The target is the mercuric resistance operon regulatory protein from Psychrobacter: MVSAESIKPEPIRIGVLSEKTGATVETIRYYEKEGLLPEPFRSQSNYRLYNDSHVERLNFILRCRTLDMTLEEVRTLLGYWDAPNKECSEVNNLLDKHILAVEQQIAQLNQLRQHLTELRQKCTTESRAESCGILNTLADN

The starting design is a 70-residue minibinder: GGRRRRIRALMRRLVRIGQRRFGRNREVAEMLAVFARRAERDTDETEDDFEILVAIVRRQAAELRARLAQ

Computed backbone of the complex, before any changes:
């Protein structure tokens, strides 16, 4: 169905913002309380009303979350979002630090995977707990 | 002031429970830590903070139950 588009999109309520972005209502409220998302308008009935700028900013925050960034890292990037003339050297350093942290997490998970695999290999048959190779290894080490 | 003090105590307890159950999810752990810090202060936002914290924990519990039912 074809309809005339509004020149200005109407502000949306928090439930619609949640649907558009995939963030839960409680997550959106949390970002507001932490200052990452600006305070919305209030309707006459005191409902929160959000505009396209909120949608874009929230989507940016959520993409950073997908990269496993901390709140403080996101806050730093939002500072550049708000002031695009700043030099990016701090952004580059932040990203490098995050990449290193992610690489360290991967290494730790690989070590855990290897340890669990080795432990699993110690128990090849049905056994009583007192004779279980896995439990005996954990108790000795 | 007694009401808000009791709510803040409930918040701290709920944070501890949430961290034990869901703290492996990094964003959940970060959110819970924020509410732990907010529970240290007596403000007029305390009841609203508690409502948000409860919603976070309830969603995580529901998601865990859904995974275990598969």
């Amino acid at each position: 169905m074809v309809s005339a588009e509004s020149i200005k999109p109407e502000p949306i309520r928090i439930g619609v913002l949640s649907e558009k972005t995939g963030a839960t209502v409680e997550t959106i409220r949390y970002y507001e309380k932490e200052g990452l998302l600006p305070e919305p308008f209030r309707s006459q009935s005191n409902y929160r009303l959000y505009n396209d700028s909120h949608v874009e900013r929230l989507n940016f925050i959520l993409r950073c979350r997908t990269l496993d960034m901390t709140l403080e890292e996101v806050r730093t990037l939002l500072g550049y979002w708000d002031a695009p003339n700043k030099e990016c050297s701090e952004v580059n350093n932040l990203l490098d630090k995050h990449i290193l942290a992610v690489e360290q997490q991967i290494a730790q998970l690989n070590q855990l995977r290897q340890h669990l695999t080795e432990l699993r290999q110690k128990c090849t048959t049905e056994s009583r707990a007192e004779s279980c190779g896995i439990l005996n290894t954990l108790a000795d080490n | 002031g007694g009401r808000r003090r009791r709510i803040r105590a409930l918040m701290r307890r709920l944070v501890r429970i949430g961290q034990r159950r869901f703290g492996r999810n990094r964003e959940v752990a970060e959110m819970l830590a924020v509410f732990a810090r907010r529970a240290e202060r007596d403000t007029d936002e305390t009841e609203d903070d508690f409502e948000i914290l409860v919603a976070i924990v309830r969603r995580q519990a529901a998601e865990l139950r859904a995974r275990l039912a598969q």

The site on the target is largely helical. One stretch presents the acidic Glu26 and Glu34, the basic Arg29 and Lys33, the small polar Thr27 and the aromatic Tyr30 and Tyr31. A second stretch contributes Arg65 and a loop bearing Asp68. All structures and effects described here come from computation, and none has been measured in an experiment.

The first trial changes the binder's Val34 to Phe, in helix 2. The starting design has no reliably modelled position on the target, so the valine has no contacts to report. Of the two, the starting design and the Phe34 variant, the better predicted binder is the variant, by a wide margin. The new ring rests against the target's Tyr30, Lys33 and Glu34, and probably anchors the binder by covering a surface that valine is too short to reach. This variant becomes the running best.

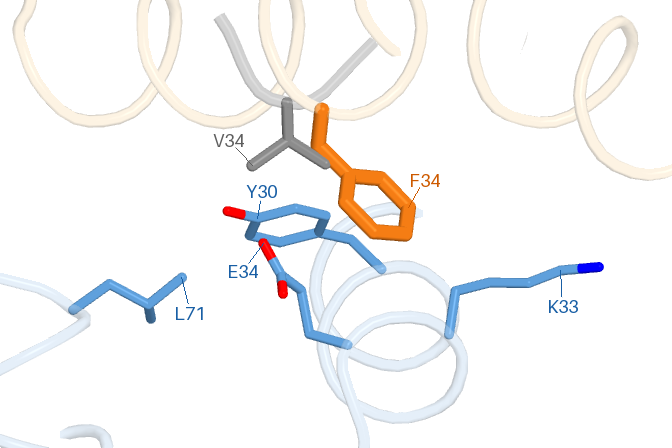
Val34 to Phe, with the old side chain in gray, the new one in orange, and the target's Tyr30, Lys33, Glu34 and Leu71 in blue. Dashes in these pictures mark polar contacts in a single prediction; the text follows the consensus of the predictions, so the two can differ.

The second trial changes Ala55 to Leu in helix 3, where the alanine lies against the target's Glu26. The variant is predicted to show binding on par with the running best. Leucine only grazes the target's Glu26 and Arg29, while the binder's Glu51 gains a salt bridge to Arg29. The extra bulk seems to bury little new surface, and the running best stands.

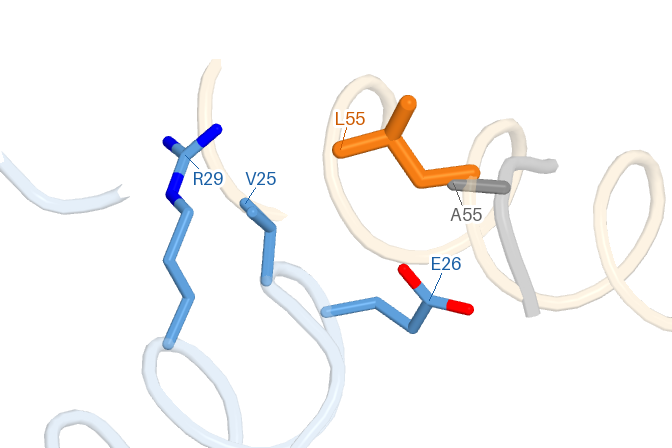
Ala55 to Leu, beside the target's Val25, Glu26 and Arg29.

The third trial makes two replacements in helix 2, Arg26 to Val and Arg37 to His. Arg26 sits near the target's like-charged Arg65, but lies against its Asp68, forming a salt bridge and a hydrogen bond to that residue's backbone. Arg37 just brushes the target's Glu34. One would expect this variant to bind far more weakly than the running best. Neither new residue keeps a lasting contact, and a new bridge from Glu51 to the target's Arg29 does not compensate. Losing the hold on Asp68 is the likelier cause, though the pair cannot be separated here. Both are dropped.

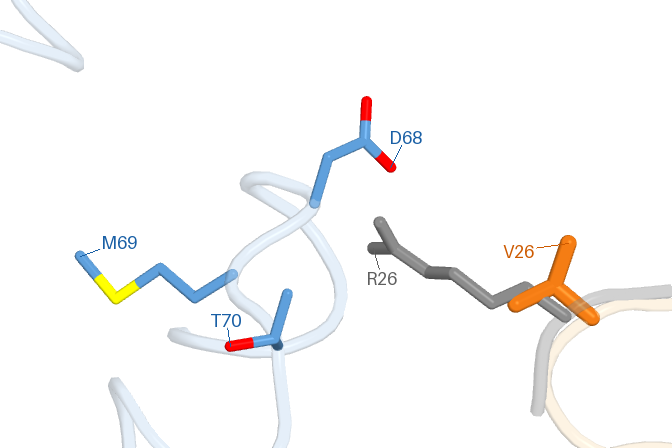
Arg26 to Val, with the target's Asp68, Met69 and Thr70.

The fourth trial changes Glu45 to Asp, shortening a helix 3 side chain that forms a salt bridge with the target's Lys33. Between the running best and the variant, neither is predicted to be the better binder. Aspartate makes the same bridge, which suggests that either length of acid can reach. Glu45 stays.

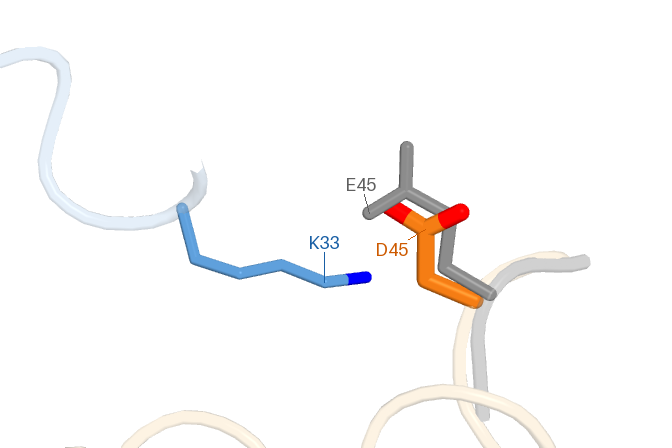
Glu45 to Asp, next to the target's Lys33.

The fifth trial changes Glu30 to Asp in helix 2, where the glutamate pairs with the target's Arg65. The variant's computed binding is about level with that of the running best. The salt bridge survives, perhaps because the long, flexible arginine can adjust to a shorter partner. Glu30 is retained.

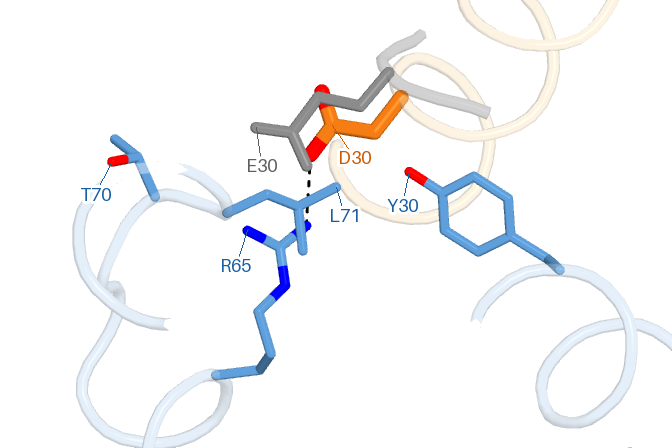
Glu30 to Asp, among the target's Tyr30, Arg65, Thr70 and Leu71.

The sixth trial combines Glu27 to Asp in helix 2 with Asp48 to Phe in helix 3. Glu27 makes only glancing contact with the target's Arg65, whereas Asp48 bridges to its Arg29 and Lys33. One would expect much weaker binding from this variant than from the running best. It has no dependable placement on the target and is discarded. A phenyl ring cannot replace a charge shared between two basic partners, which plausibly explains the loss, although Asp27 may contribute.

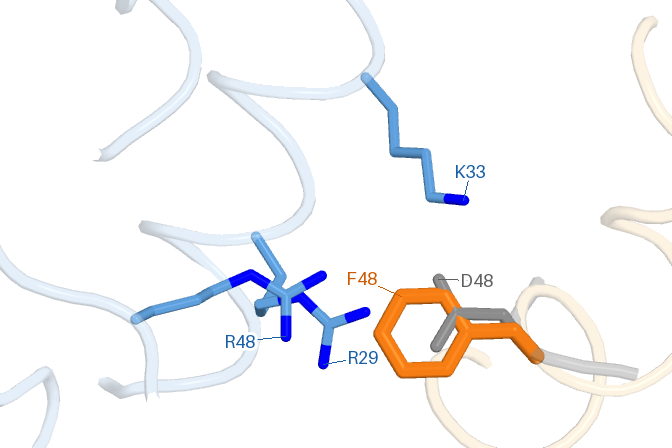
Asp48 to Phe, with the variant overlaid on the earlier design's pose near the target's Arg29, Lys33 and Arg48.

The seventh trial changes Arg26 to His and Phe34 to Tyr. The arginine holds the target's Asp68, and the phenylalanine covers its Tyr30, Lys33 and Glu34. Of the two designs, the better predicted binder is the running best. Tyrosine keeps the ring's contacts and adds a hydrogen bond to the backbone of Lys33, but histidine hardly reaches the target's Arg65 and Asp68. The lost salt bridge is the more likely cost, so this says little about tyrosine alone. Neither replacement is kept.

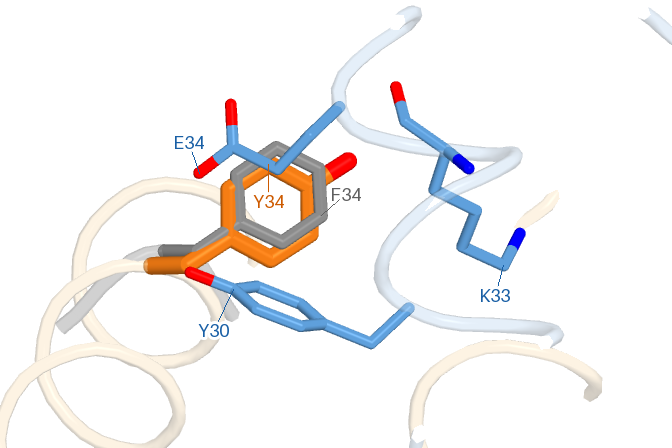
Phe34 to Tyr, with the target's Tyr30, Lys33 and Glu34.

The eighth trial pairs Leu10 to Glu, in helix 1, with Ala55 to Leu. Leu10 has no persistent contact with the target, and Ala55 meets the target's Glu26. The variant is predicted to show stronger binding than the running best. Leu55 now lies against Glu26, while Glu10 also lacks a lasting partner, so the contacts do not explain the gain. Since Leu55 alone makes no clear difference, Glu10 presumably matters, by itself or in combination. Both enter the new running best.

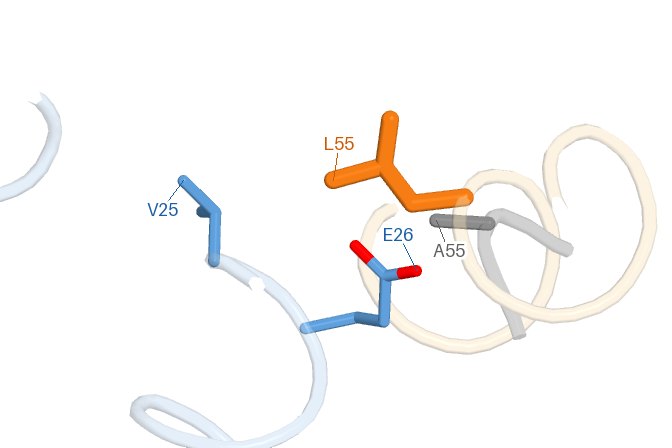
Ala55 to Leu, alongside the target's Val25 and Glu26.

The ninth trial changes Phe34 to Gln, replacing the ring that sits on the target's Tyr30, Lys33 and Glu34. One would expect the variant, compared with the running best, to bind far more weakly. No convincing bound arrangement emerges. Glutamine has length but is flexible and polar, so this result and the one for valine both suggest a need for a broad, flat, nonpolar surface. Phe34 remains.

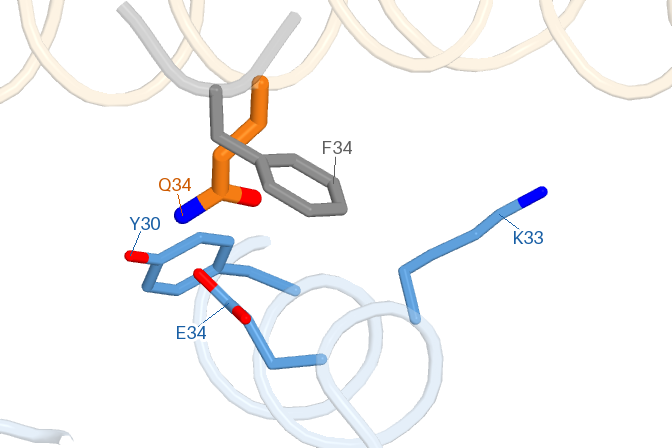
Phe34 to Gln, with the variant superimposed on the earlier design's pose beside the target's Tyr30, Lys33 and Glu34.

The tenth trial changes Asp49 to Leu in helix 3, where the aspartate forms a salt bridge with the target's Lys33. Of the running best and the Leu49 variant, the stronger computed binder is the running best. The variant sits differently on the target, with its leucine lightly touching the target's Leu67 and Met69. The acid therefore seems to help set the binder's orientation, and it is retained.

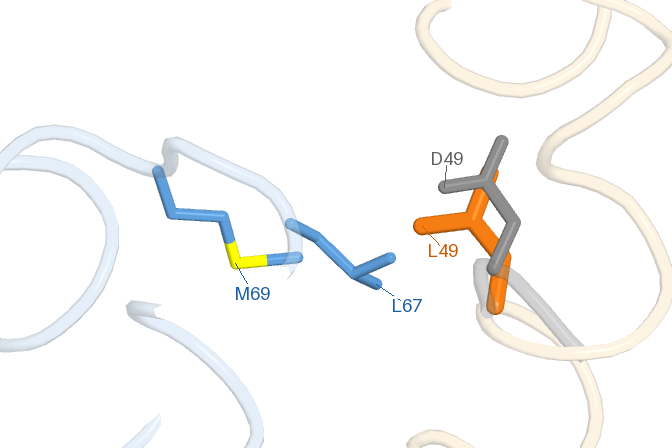
Asp49 to Leu, with the old binder overlaid on the new pose near the target's Leu67 and Met69.

The eleventh trial changes Glu27 to Gln. In the running best, this glutamate skims the target's Thr27, Tyr31 and Arg65. The variant is expected to show much the same binding. Glutamine leans on Arg65 and hydrogen-bonds to its backbone, while the binder's Phe35 and Asp49 gain packing against the target's Tyr30 and Lys33, respectively. These additions bring no evident benefit, a reminder that more contacts need not mean a better design. The running best is unchanged.

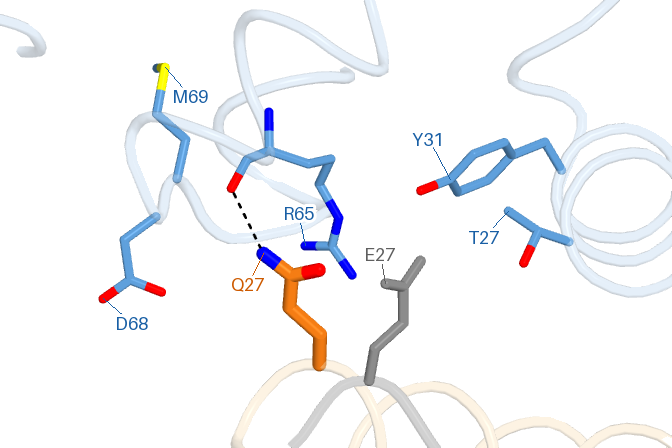
Glu27 to Gln, among the target's Thr27, Tyr31, Arg65, Asp68 and Met69.

The twelfth trial changes Arg38 to His in helix 2 and Asp49 to Ala. Both old residues lie by the target's Lys33, the arginine as a like charge and the aspartate as a salt bridge partner. One would expect this variant to bind much less tightly than the running best. It cannot be placed on the target with any certainty and is set aside. Any relief of repulsion appears to be outweighed. Loss of the acid would fit the Leu49 result, but His38 may share the blame.

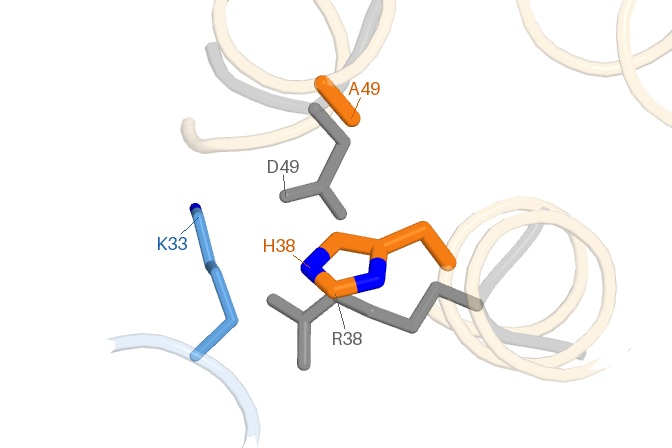
Arg38 to His and Asp49 to Ala, with the variant laid over the earlier design's pose by the target's Lys33.

The thirteenth trial changes Glu27 to His, again replacing the acid that only skims the target's Thr27, Tyr31 and Arg65. Of the two designs, the better predicted binder is the variant. Histidine hydrogen-bonds to the target's Thr27 and nestles against that residue, Tyr30 and Tyr31. A polar ring probably suits this patch of hydroxyl and aromatic groups better than the open chains of glutamate or glutamine. His27 joins the running best.

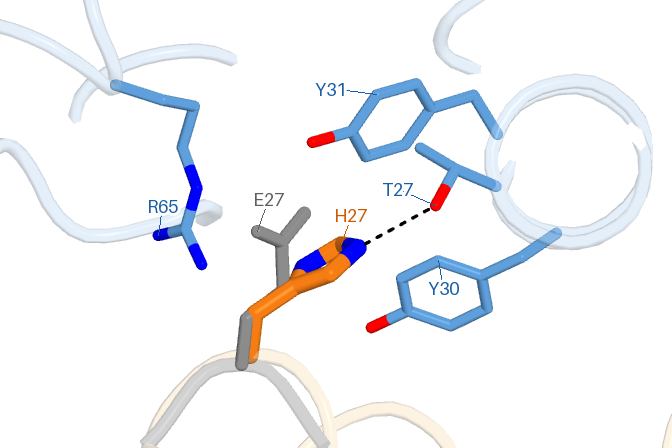
Glu27 to His, with the target's Thr27, Tyr30, Tyr31 and Arg65.

The fourteenth trial changes Arg38 to Asn and Ile56 to Ala. Arg38 is close to the target's positive Lys33, and Ile56, in helix 3, presses against its Glu26. The variant is predicted to show weaker binding than the running best. Asn38 has no stable contact, Ala56 still meets Glu26, and Asp49 gains packing against Lys33. Alanine may bury less surface, or Arg38 may be more useful than its charge suggests, but the contacts do not settle which. Neither replacement is carried forward.

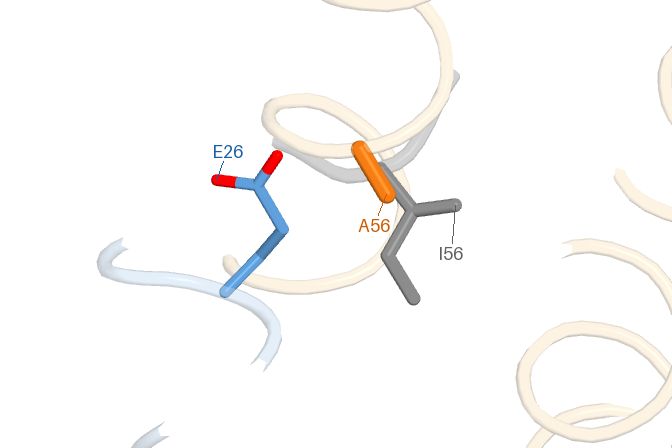
Ile56 to Ala, next to the target's Glu26.

The fifteenth trial changes Arg26 to Leu, at the residue that lies near the target's Arg65 and bridges to its Asp68. One would expect the variant to bind far more weakly than the running best. It yields no well-defined complex. This single replacement isolates the arginine's importance, and it agrees with the valine and histidine variants: the bridge to Asp68 is apparently worth more than any repulsion from Arg65. Arg26 stays.

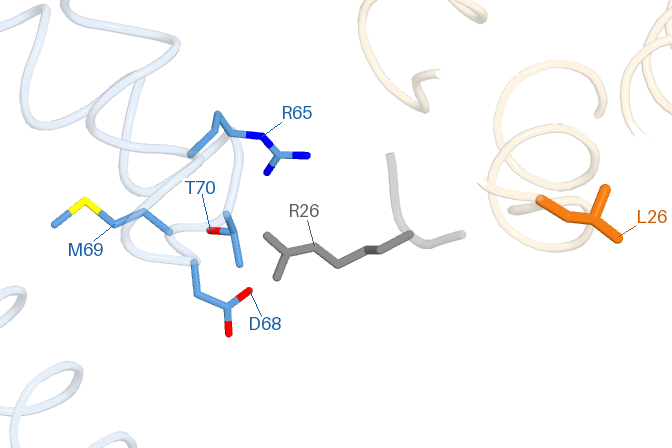
Arg26 to Leu, with the variant overlaid on the earlier design's pose near the target's Arg65, Asp68, Met69 and Thr70.

The sixteenth trial changes Asp48 to Gln and Glu51 to Trp, both in helix 3. Each acid forms a salt bridge with the target's Arg29, and Asp48 also pairs with its Lys33. Of the two designs, the running best is by far the better predicted binder. The variant has no trustworthy binding position and is dropped. Removing both charges probably leaves Arg29 without its partners, and the bulky tryptophan may add crowding, though neither replacement is tested alone.

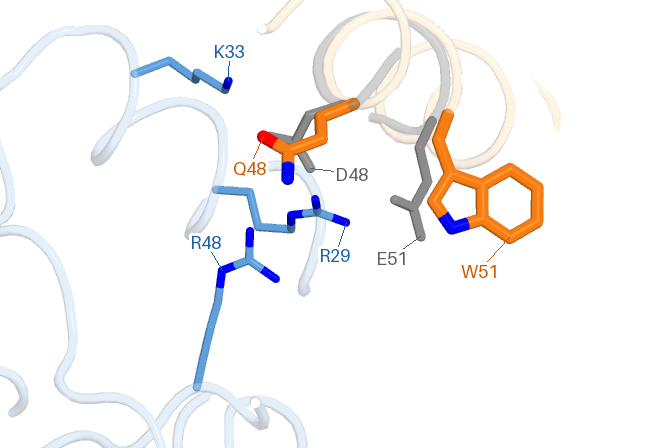
Glu51 to Trp and Asp48 to Gln, with the variant superimposed on the earlier design's pose beside the target's Arg29, Lys33 and Arg48.

The best design overall carries Leu10 to Glu, Glu27 to His, Val34 to Phe and Ala55 to Leu. It has a confidently modelled interface and is predicted to bind far better than the start.

Its sequence is: GGRRRRIRAEMRRLVRIGQRRFGRNRHVAEMLAFFARRAERDTDETEDDFEILVLIVRRQAAELRARLAQ

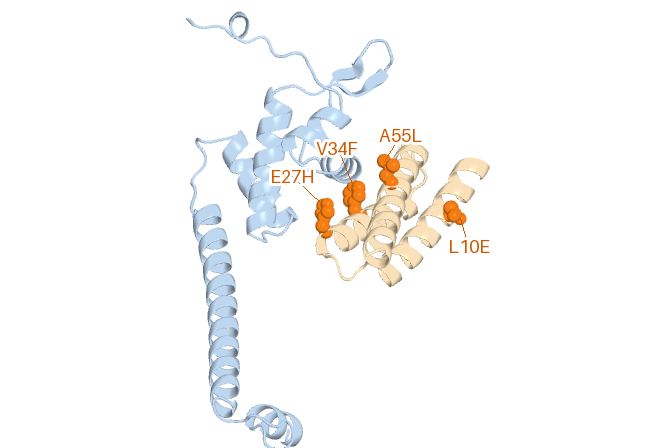
The whole final complex, with the target in pale blue, the binder in pale orange and the side chains that differ from the start as orange spheres.

For this target, the predictions favor a binder that combines ring packing with complementary charges. On helix 2, they favor an aromatic residue at position 34, with phenylalanine the best supported, against the target's Tyr30, Lys33 and Glu34. Position 27 does best with histidine, a ring that can hydrogen-bond to the target's Thr27. Position 26 calls for arginine to reach the target's Asp68, while either acid serves at position 30 opposite its Arg65.

On helix 3, the predictions favor acids at positions 45, 48, 49 and 51, facing the target's Arg29 and Lys33, with the most direct evidence for Asp49. The binder's Ile52, Leu55, Ile56 and Arg59 gather around the target's Glu26, and its Met31 lies on the target's Tyr30, although positions 31, 52 and 59 are never varied. Glu10 is favored alongside Leu55 for reasons the interface does not reveal.

The changes to avoid, by these predictions, are a small or flexible polar residue at position 34, an uncharged one at position 26, and neutral or hydrophobic replacements in the acidic cluster. Removing an arginine merely because it lies near a like charge is also disfavored, since every variant that loses Arg26 or Arg38 is predicted to bind more weakly.